Designing a nanobody against pyridoxamine 5'-phosphate oxidase

Target, pyridoxamine 5'-phosphate oxidase from Heliobacterium: MKEAIEFLNAHKTGCFATVENGKPRVRPWAFMLEDGGKFWFCTANNKDVYRQLKENPHMEFTSWEVFTIFRISGEVKFSQDIEMKKKILEENPGLKSLYGANDPVFEIFYLEHGNISFAGKTYEF

Starting nanobody (both chains are numbered sequentially, without an antibody scheme): QVQLVESGGALVQPGGSLRLSCAASGFTVSKVNMRWYRQAPGKEREWVAGMKPGTGYTSYEDSVKGRFTISRDDARNTVYLQMNSLKPEDTAVYYCNVMAKRMYWGQGTQVTVSS

Backbone model:
């Protein structure tokens, strides 16, 4: 699992899948960071992703390089942790043009439990 | 048609005060998230302050908290940024922004804090 997380940190941009009324929805998205066994993402609360995850927390994120594929899935939880919002903005400075840590439209969410698929192996966490 | 027109930018001395205005048209300021951003020379544009629709709950970037105040005049459909205890690092172009179906931006107004 250490190698899978290293790959994810090197390939943060990919595709993010959600569920809407029993149907799949997918769009380009970015992974933010891993900290303390949690895999963090962000959104704005006026986006379809936010509404879709609030109605159904199941997601999958995938990223890849050539023939190597990373996938992570599970049920997300939203957080109001200001210190984590600040850490996400510090580690992803381009987001500061969109959000501030105290900005009420800025939402962060994480996976704490789920499945990772990488390099022919599956990990449950 | 959504329009945002900022005004009130000026040259001020450190410790001074300034009030910026954002005249809005094409929507009702009390029904949307109204926001102020700034862009200092050579830097990315940054969120400074915001006001939620309805109750008008306000929030601020940490470096301006206690010095800046966002407010709104619903009758004039106008949002303000009162800036007190201004510092040279507050020098920037200030932008009004609304987050609706998409982001809309004003033209910006220049604030320069210099002795």

Nothing here was measured: all structures and effects on binding are computed predictions.

Round 1. What happens when the starting nanobody takes R35G+A100H, in CDR1 and CDR3? Prediction: binding is far weaker, and the starting design remains the running best. The binder's Arg35 forms a salt bridge with target Asp103 and a hydrogen bond to the backbone of target Leu98, while its Ala100 hydrogen-bonds through the backbone to target Asn46. The variant has no reliable pose to inspect. Glycine cannot replace arginine's bonds, a likely cause, though histidine may contribute.

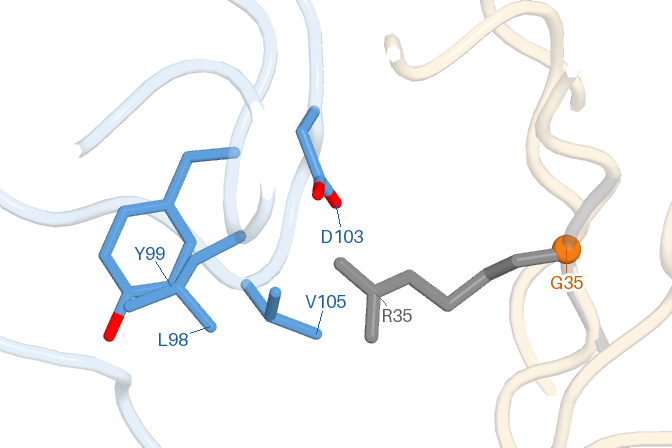
R35G overlaid on the earlier pose near target Leu98, Tyr99, Asp103 and Val105, with the old side chain gray, the new orange and target residues blue. In every panel, a dashed line is a polar contact in that particular model; the text goes by what most predictions agree on, which may be fewer bonds.

Round 2. How does N33S+M99S, in CDR1 and CDR3, compare? Prediction: binding is essentially unchanged, and neither mutation is kept. Asn33 rests against target Val105, which the shorter serine only grazes. Met99 just brushes target Asn46 and Val105, whereas Ser99 makes hydrogen bonds to Asn46, one through its own backbone. Elsewhere, binder Arg35 meets target Val105, binder Trp47 hydrogen-bonds to target Asp103, and binder Met103 reaches target Tyr99. These additions bring no net gain.

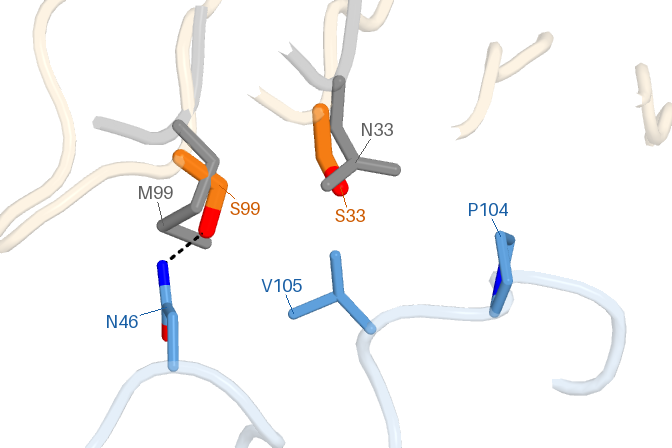
N33S and M99S beside target Asn46, Pro104 and Val105.

Round 3. What follows from K52V+K101R, in CDR2 and CDR3? Prediction: the pair is favored by the calculation and becomes the running best. Binder position 52 lies against target Pro104 before and after, and neither lysine nor arginine at 101 holds a lasting contact. A compact, nonpolar valine plausibly suits the proline ring better than a flexible, charged lysine, although the two mutations are not tested apart.

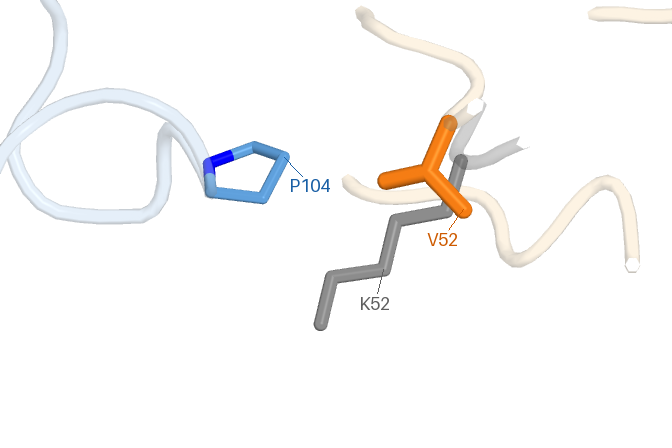
K52V beside target Pro104.

Round 4. What does R35K+V52M, in CDR1 and CDR2, do to this design? Prediction: it greatly diminishes binding and is dropped. Lys35 preserves the salt bridge to target Asp103 but loses the hydrogen bond to the target Leu98 backbone. Met52 still touches target Pro104. Binder Tyr37 picks up target Ser97, while binder Asn33 loses target Val105. Positive charge alone seems insufficient at 35, perhaps because arginine's broad guanidinium group can serve both partners at once. Methionine may share the blame.

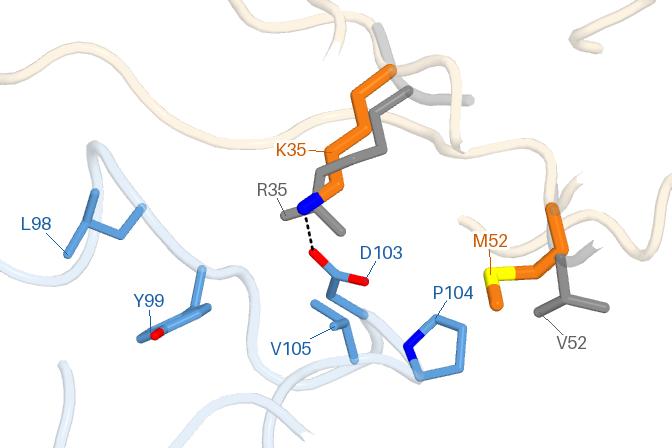
R35K and V52M with target Leu98, Tyr99, Asp103, Pro104 and Val105.

Round 5. How does R35W+M99S, in CDR1 and CDR3, fare? Prediction: it comes out far behind, leaving the running best in place. No dependable pose emerges. Tryptophan is bulky and uncharged, so it cannot reproduce Arg35's salt bridge to target Asp103. Serine replaces a methionine that now lies against target Val105, but M99S was tolerated in round 2, which points suspicion at position 35.

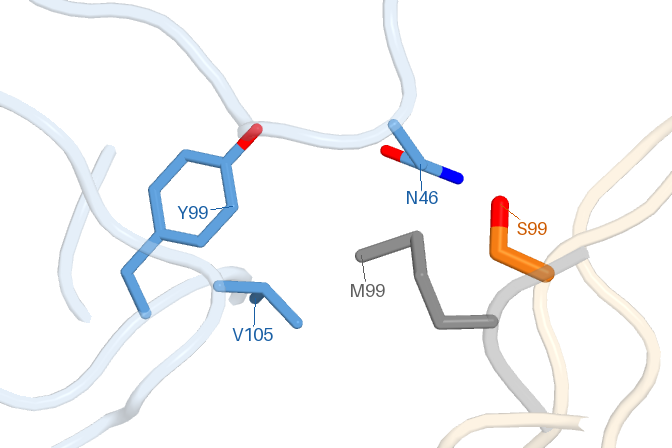
M99S overlaid on the earlier pose near target Asn46, Tyr99 and Val105.

Round 6. What is the effect of R35Q+S59A, in CDR1 and CDR2? Prediction: binding is much weaker, and both mutations are discarded. The model cannot place the variant with confidence. Ser59 only skims target Asn102 and Pro104 in the running best, so it appears to have little to lose. Glutamine can donate hydrogen bonds but has no charge to pair with target Asp103, making R35Q the likelier cause.

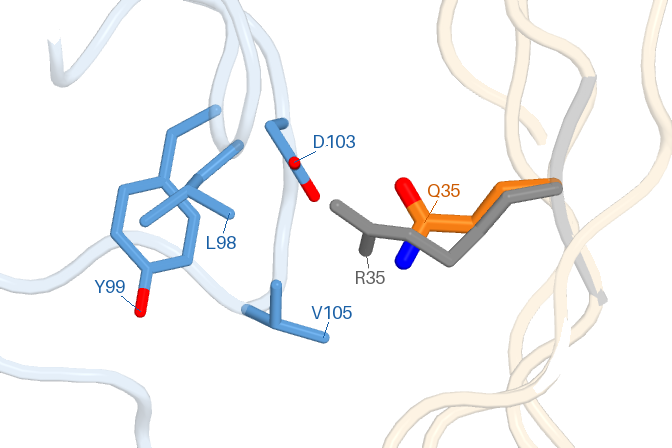
R35Q overlaid on the earlier pose near target Leu98, Tyr99, Asp103 and Val105.

Round 7. And R35N+V52I, in CDR1 and CDR2? Prediction: the calculation strongly disfavors the pair, and it is not kept. Again the pose is too uncertain to read. Isoleucine is a modest enlargement of the valine facing target Pro104. Asparagine, neutral and much shorter than arginine, probably cannot span target Asp103 and the Leu98 backbone.

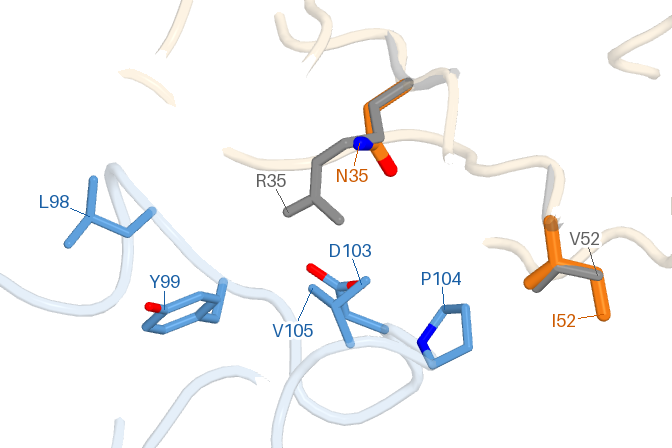
R35N and V52I overlaid on the earlier pose near target Leu98, Tyr99, Asp103, Pro104 and Val105.

Round 8. What comes of M99L+R102N, both in CDR3? Prediction: binding stays about level, so the running best stands. Met99 contacts target Val105, and the branched leucine touches both Val105 and Asn46. Binder position 102 has no stable contact as arginine or asparagine. The broader packing yields no evident benefit in this pairing.

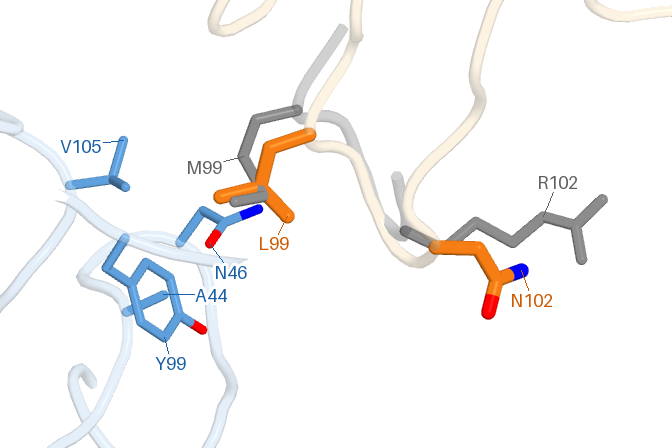
M99L and R102N with target Ala44, Asn46, Tyr99 and Val105.

Round 9. How does V52T+M103P, in CDR2 and CDR3, perform? Prediction: it weakens binding and is set aside. Threonine keeps valine's contact with target Pro104 but swaps a methyl group for a hydroxyl. Binder Met103 lies against target Leu98, and proline gives up that contact. Lost nonpolar packing is a reasonable explanation, though proline may also distort the loop and threonine may suit the ring less well.

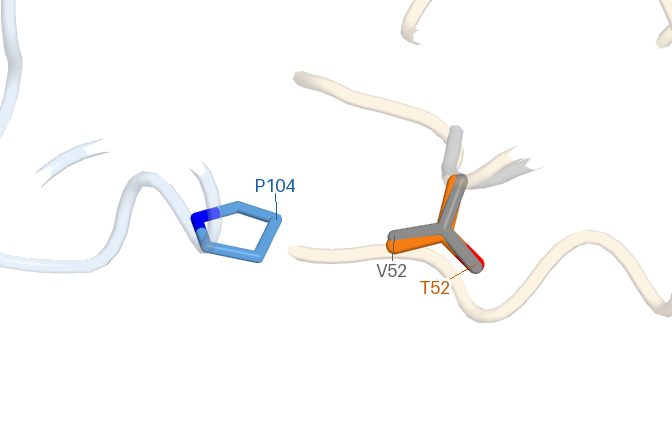
V52T beside target Pro104.

Round 10. What results from N33Y+A100L, in CDR1 and CDR3? Prediction: this variant comes out behind and is not carried forward. Where Asn33 touches target Val105, tyrosine spreads across Asp103, Pro104 and Val105 and hydrogen-bonds to Asp103. Binder Trp47 also gains a hydrogen bond to that aspartate. Leu100 retains alanine's backbone bond to target Asn46. The contacts do not explain the decline, a reminder that touching more of the target need not help.

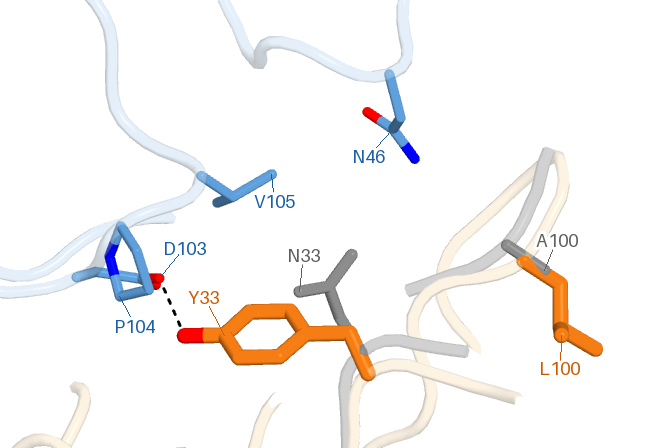
N33Y and A100L with target Asn46, Asp103, Pro104 and Val105.

Round 11. Where does N33F+S59R, in CDR1 and CDR2, land? Prediction: binding is weaker, and the running best is unchanged. Phe33 extends asparagine's contact with target Val105 to Asn46 and Pro104. Arg59 leans on target Pro104, which serine hardly reaches. Binder Tyr37 adds a contact with target Ser97, and binder Trp47 a hydrogen bond to target Asp103. Together with round 10, this suggests that a ring at 33 fits poorly, but neither round isolates it.

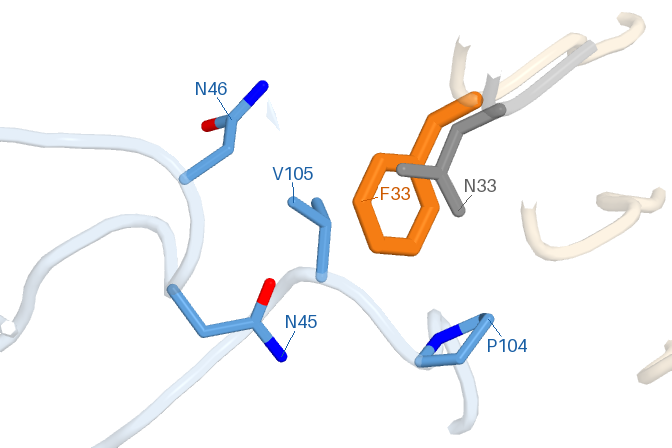
N33F with target Asn45, Asn46, Pro104 and Val105.

Round 12. What about R35H+M103F, in CDR1 and CDR3? Prediction: binding is sharply diminished, and neither mutation is retained. The variant has no trustworthy pose. Histidine is shorter than arginine and mostly neutral, a poor substitute opposite target Asp103 and the Leu98 backbone. Phenylalanine could also disturb the packing of binder Met103 on target Leu98, but the loss matches every other replacement of Arg35.

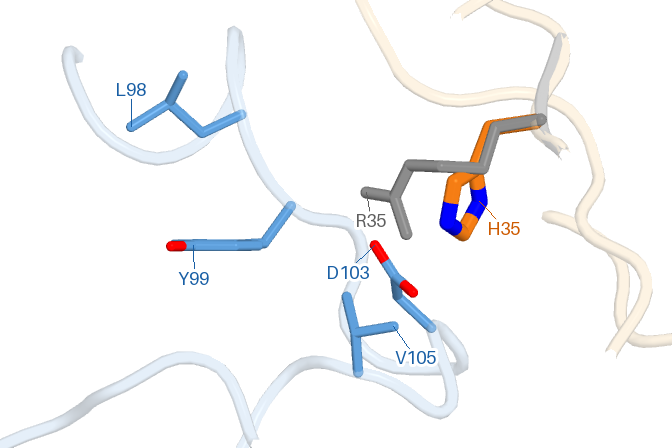
R35H overlaid on the earlier pose near target Leu98, Tyr99, Asp103 and Val105.

Round 13. How does the design respond to V52L+A100T, in CDR2 and CDR3? Prediction: the pair is disfavored and dropped. Leu52 meets target Pro104 as valine does, and Thr100 maintains the backbone hydrogen bond to target Asn46. The contacts give no reason for the loss. Leucine's extra size or threonine's branching close to the backbone could be responsible.

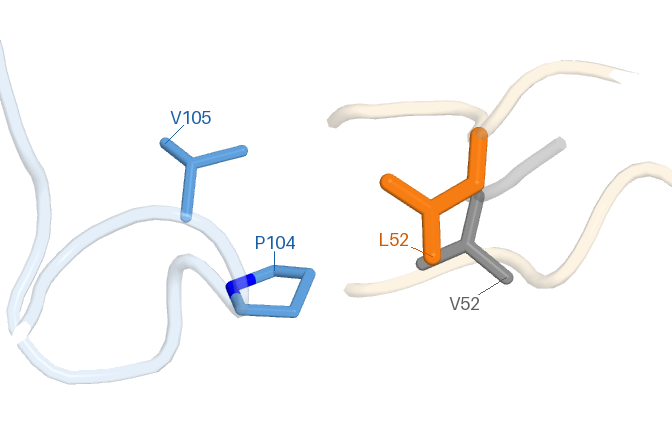
V52L beside target Pro104 and Val105.

Round 14. What happens with V52D+S59A, both in CDR2? Prediction: binding weakens, so the running best holds. Asp52 remains against target Pro104, and Ala59 settles on the same ring, which serine only brushes. A carboxylate there gives up some water without finding a positive partner, and may be repelled by neighboring target Asp103. That is a plausible cost, though alanine's share is unknown.

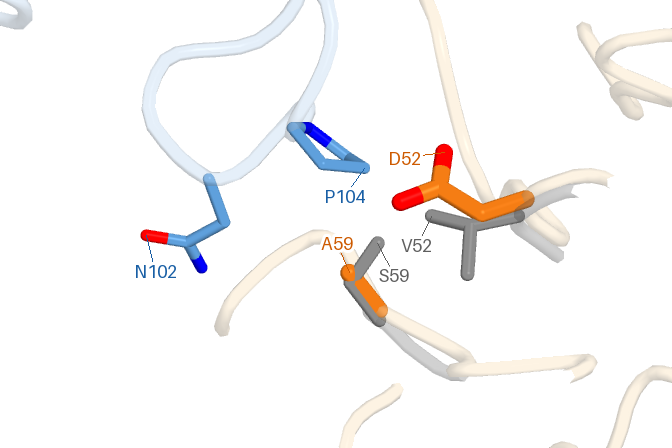
V52D and S59A with target Asn102 and Pro104.

Round 15. What does Y57T+M99L, in CDR2 and CDR3, bring? Prediction: it boosts binding, and both mutations join the running best. Leu99 again adds target Asn46 to methionine's contact with target Val105. Binder position 57 has no persistent contact as tyrosine or threonine. Since M99L with R102N made no difference, leucine cannot simply take the credit: Y57T may help indirectly, or R102N may have masked a benefit.

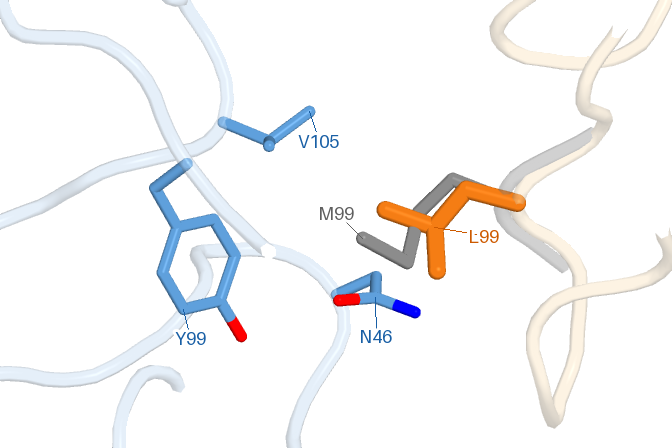
M99L with target Asn46, Tyr99 and Val105.

Round 16. How does N33T+A100M, in CDR1 and CDR3, compare with this design? Prediction: it comes out behind and is left out. Thr33 preserves the contact with target Val105, Met100 preserves the backbone bond to target Asn46, and binder Ser59 gains a hydrogen bond to the target Asn102 backbone. Nothing in these contacts accounts for the decline.

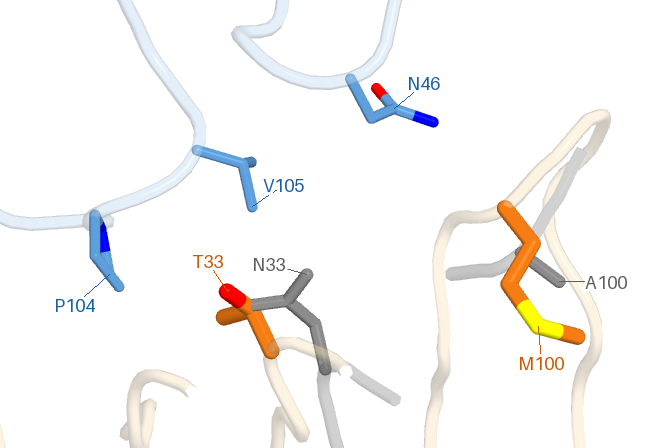
N33T and A100M with target Asn46, Pro104 and Val105.

Round 17. What is the result of S30R+K31R, both in CDR1? Prediction: binding scarcely changes, and the pair is not adopted. Neither position engages the target steadily before or after. The added positive charge presumably lies too far from any partner to matter.

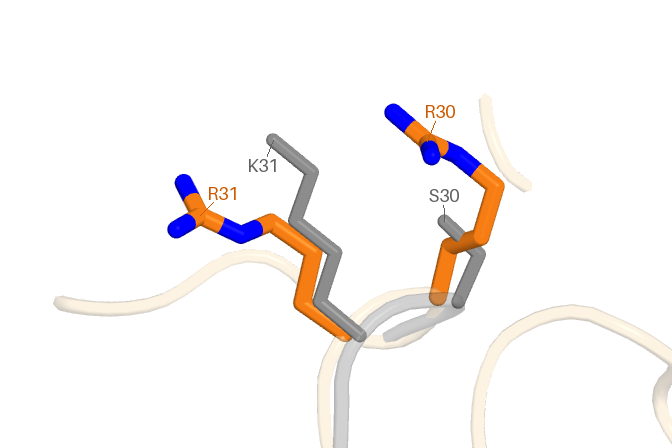
S30R and K31R, with no target residue near enough to be drawn.

Round 18. What does V52L+A100R, in CDR2 and CDR3, do? Prediction: it comes out about even, and the running best stays. Leu52 keeps the contact with target Pro104, Arg100 keeps the backbone bond to target Asn46, and binder Ser59 now rests on Pro104. Leucine can therefore be tolerated at 52. The loss in round 13 may owe more to threonine, although arginine could be compensating here and the background differs.

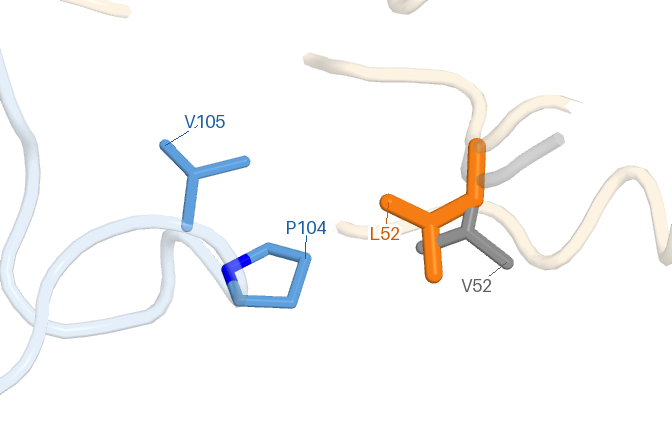
V52L next to target Pro104 and Val105.

The best design overall is the one from round 15, carrying K52V+Y57T+M99L+K101R. Its predicted binding is far stronger than that of the starting nanobody, and its modelled interface is moderately confident.

Final nanobody: QVQLVESGGALVQPGGSLRLSCAASGFTVSKVNMRWYRQAPGKEREWVAGMVPGTGTTSYEDSVKGRFTISRDDARNTVYLQMNSLKPEDTAVYYCNVLARRMYWGQGTQVTVSS

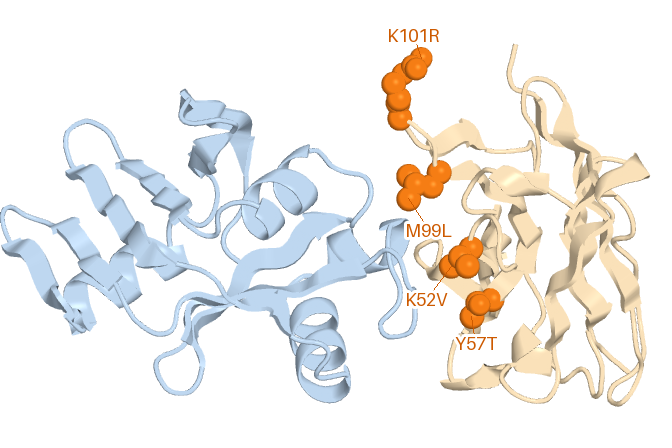
The whole final complex, with the target pale blue, the binder pale orange and side chains that differ from the start as orange spheres.

What does this target want from a binder? Above all, the predictions favor arginine at binder position 35, linking target Asp103 to the Leu98 backbone. Every variant replacing it, even with lysine, falls far behind, though each also carries a second mutation. The binder's framework supplies much of the remaining interface. Tyr37 hydrogen-bonds to the target Leu98 backbone, Trp47 covers target Gly100, Asn102 and Asp103, and the Tyr60 backbone bonds to target Asn102. Binder Asp62 also bonds to that asparagine and forms a salt bridge with target Lys86. These framework roles are modelled but untested by mutation.

Around this core, the predictions favor modest nonpolar side chains on the binder: valine at 52 against target Pro104, leucine at 99 against target Asn46 and Val105, and methionine at 103 against target Leu98 and Tyr99. Asparagine at 33 suffices beside target Val105. Position 100 binds target Asn46 through its backbone, and no replacement for alanine comes out ahead. Binder Thr57 and Arg101 belong to favored pairs but have no clear interface role.

Judging from paired mutations, the predictions argue against losing Arg35, placing an aromatic ring at 33, putting aspartate or threonine at 52, or introducing proline at 103. They offer no reward for arginines at 30 and 31, or for extra contacts as an end in themselves.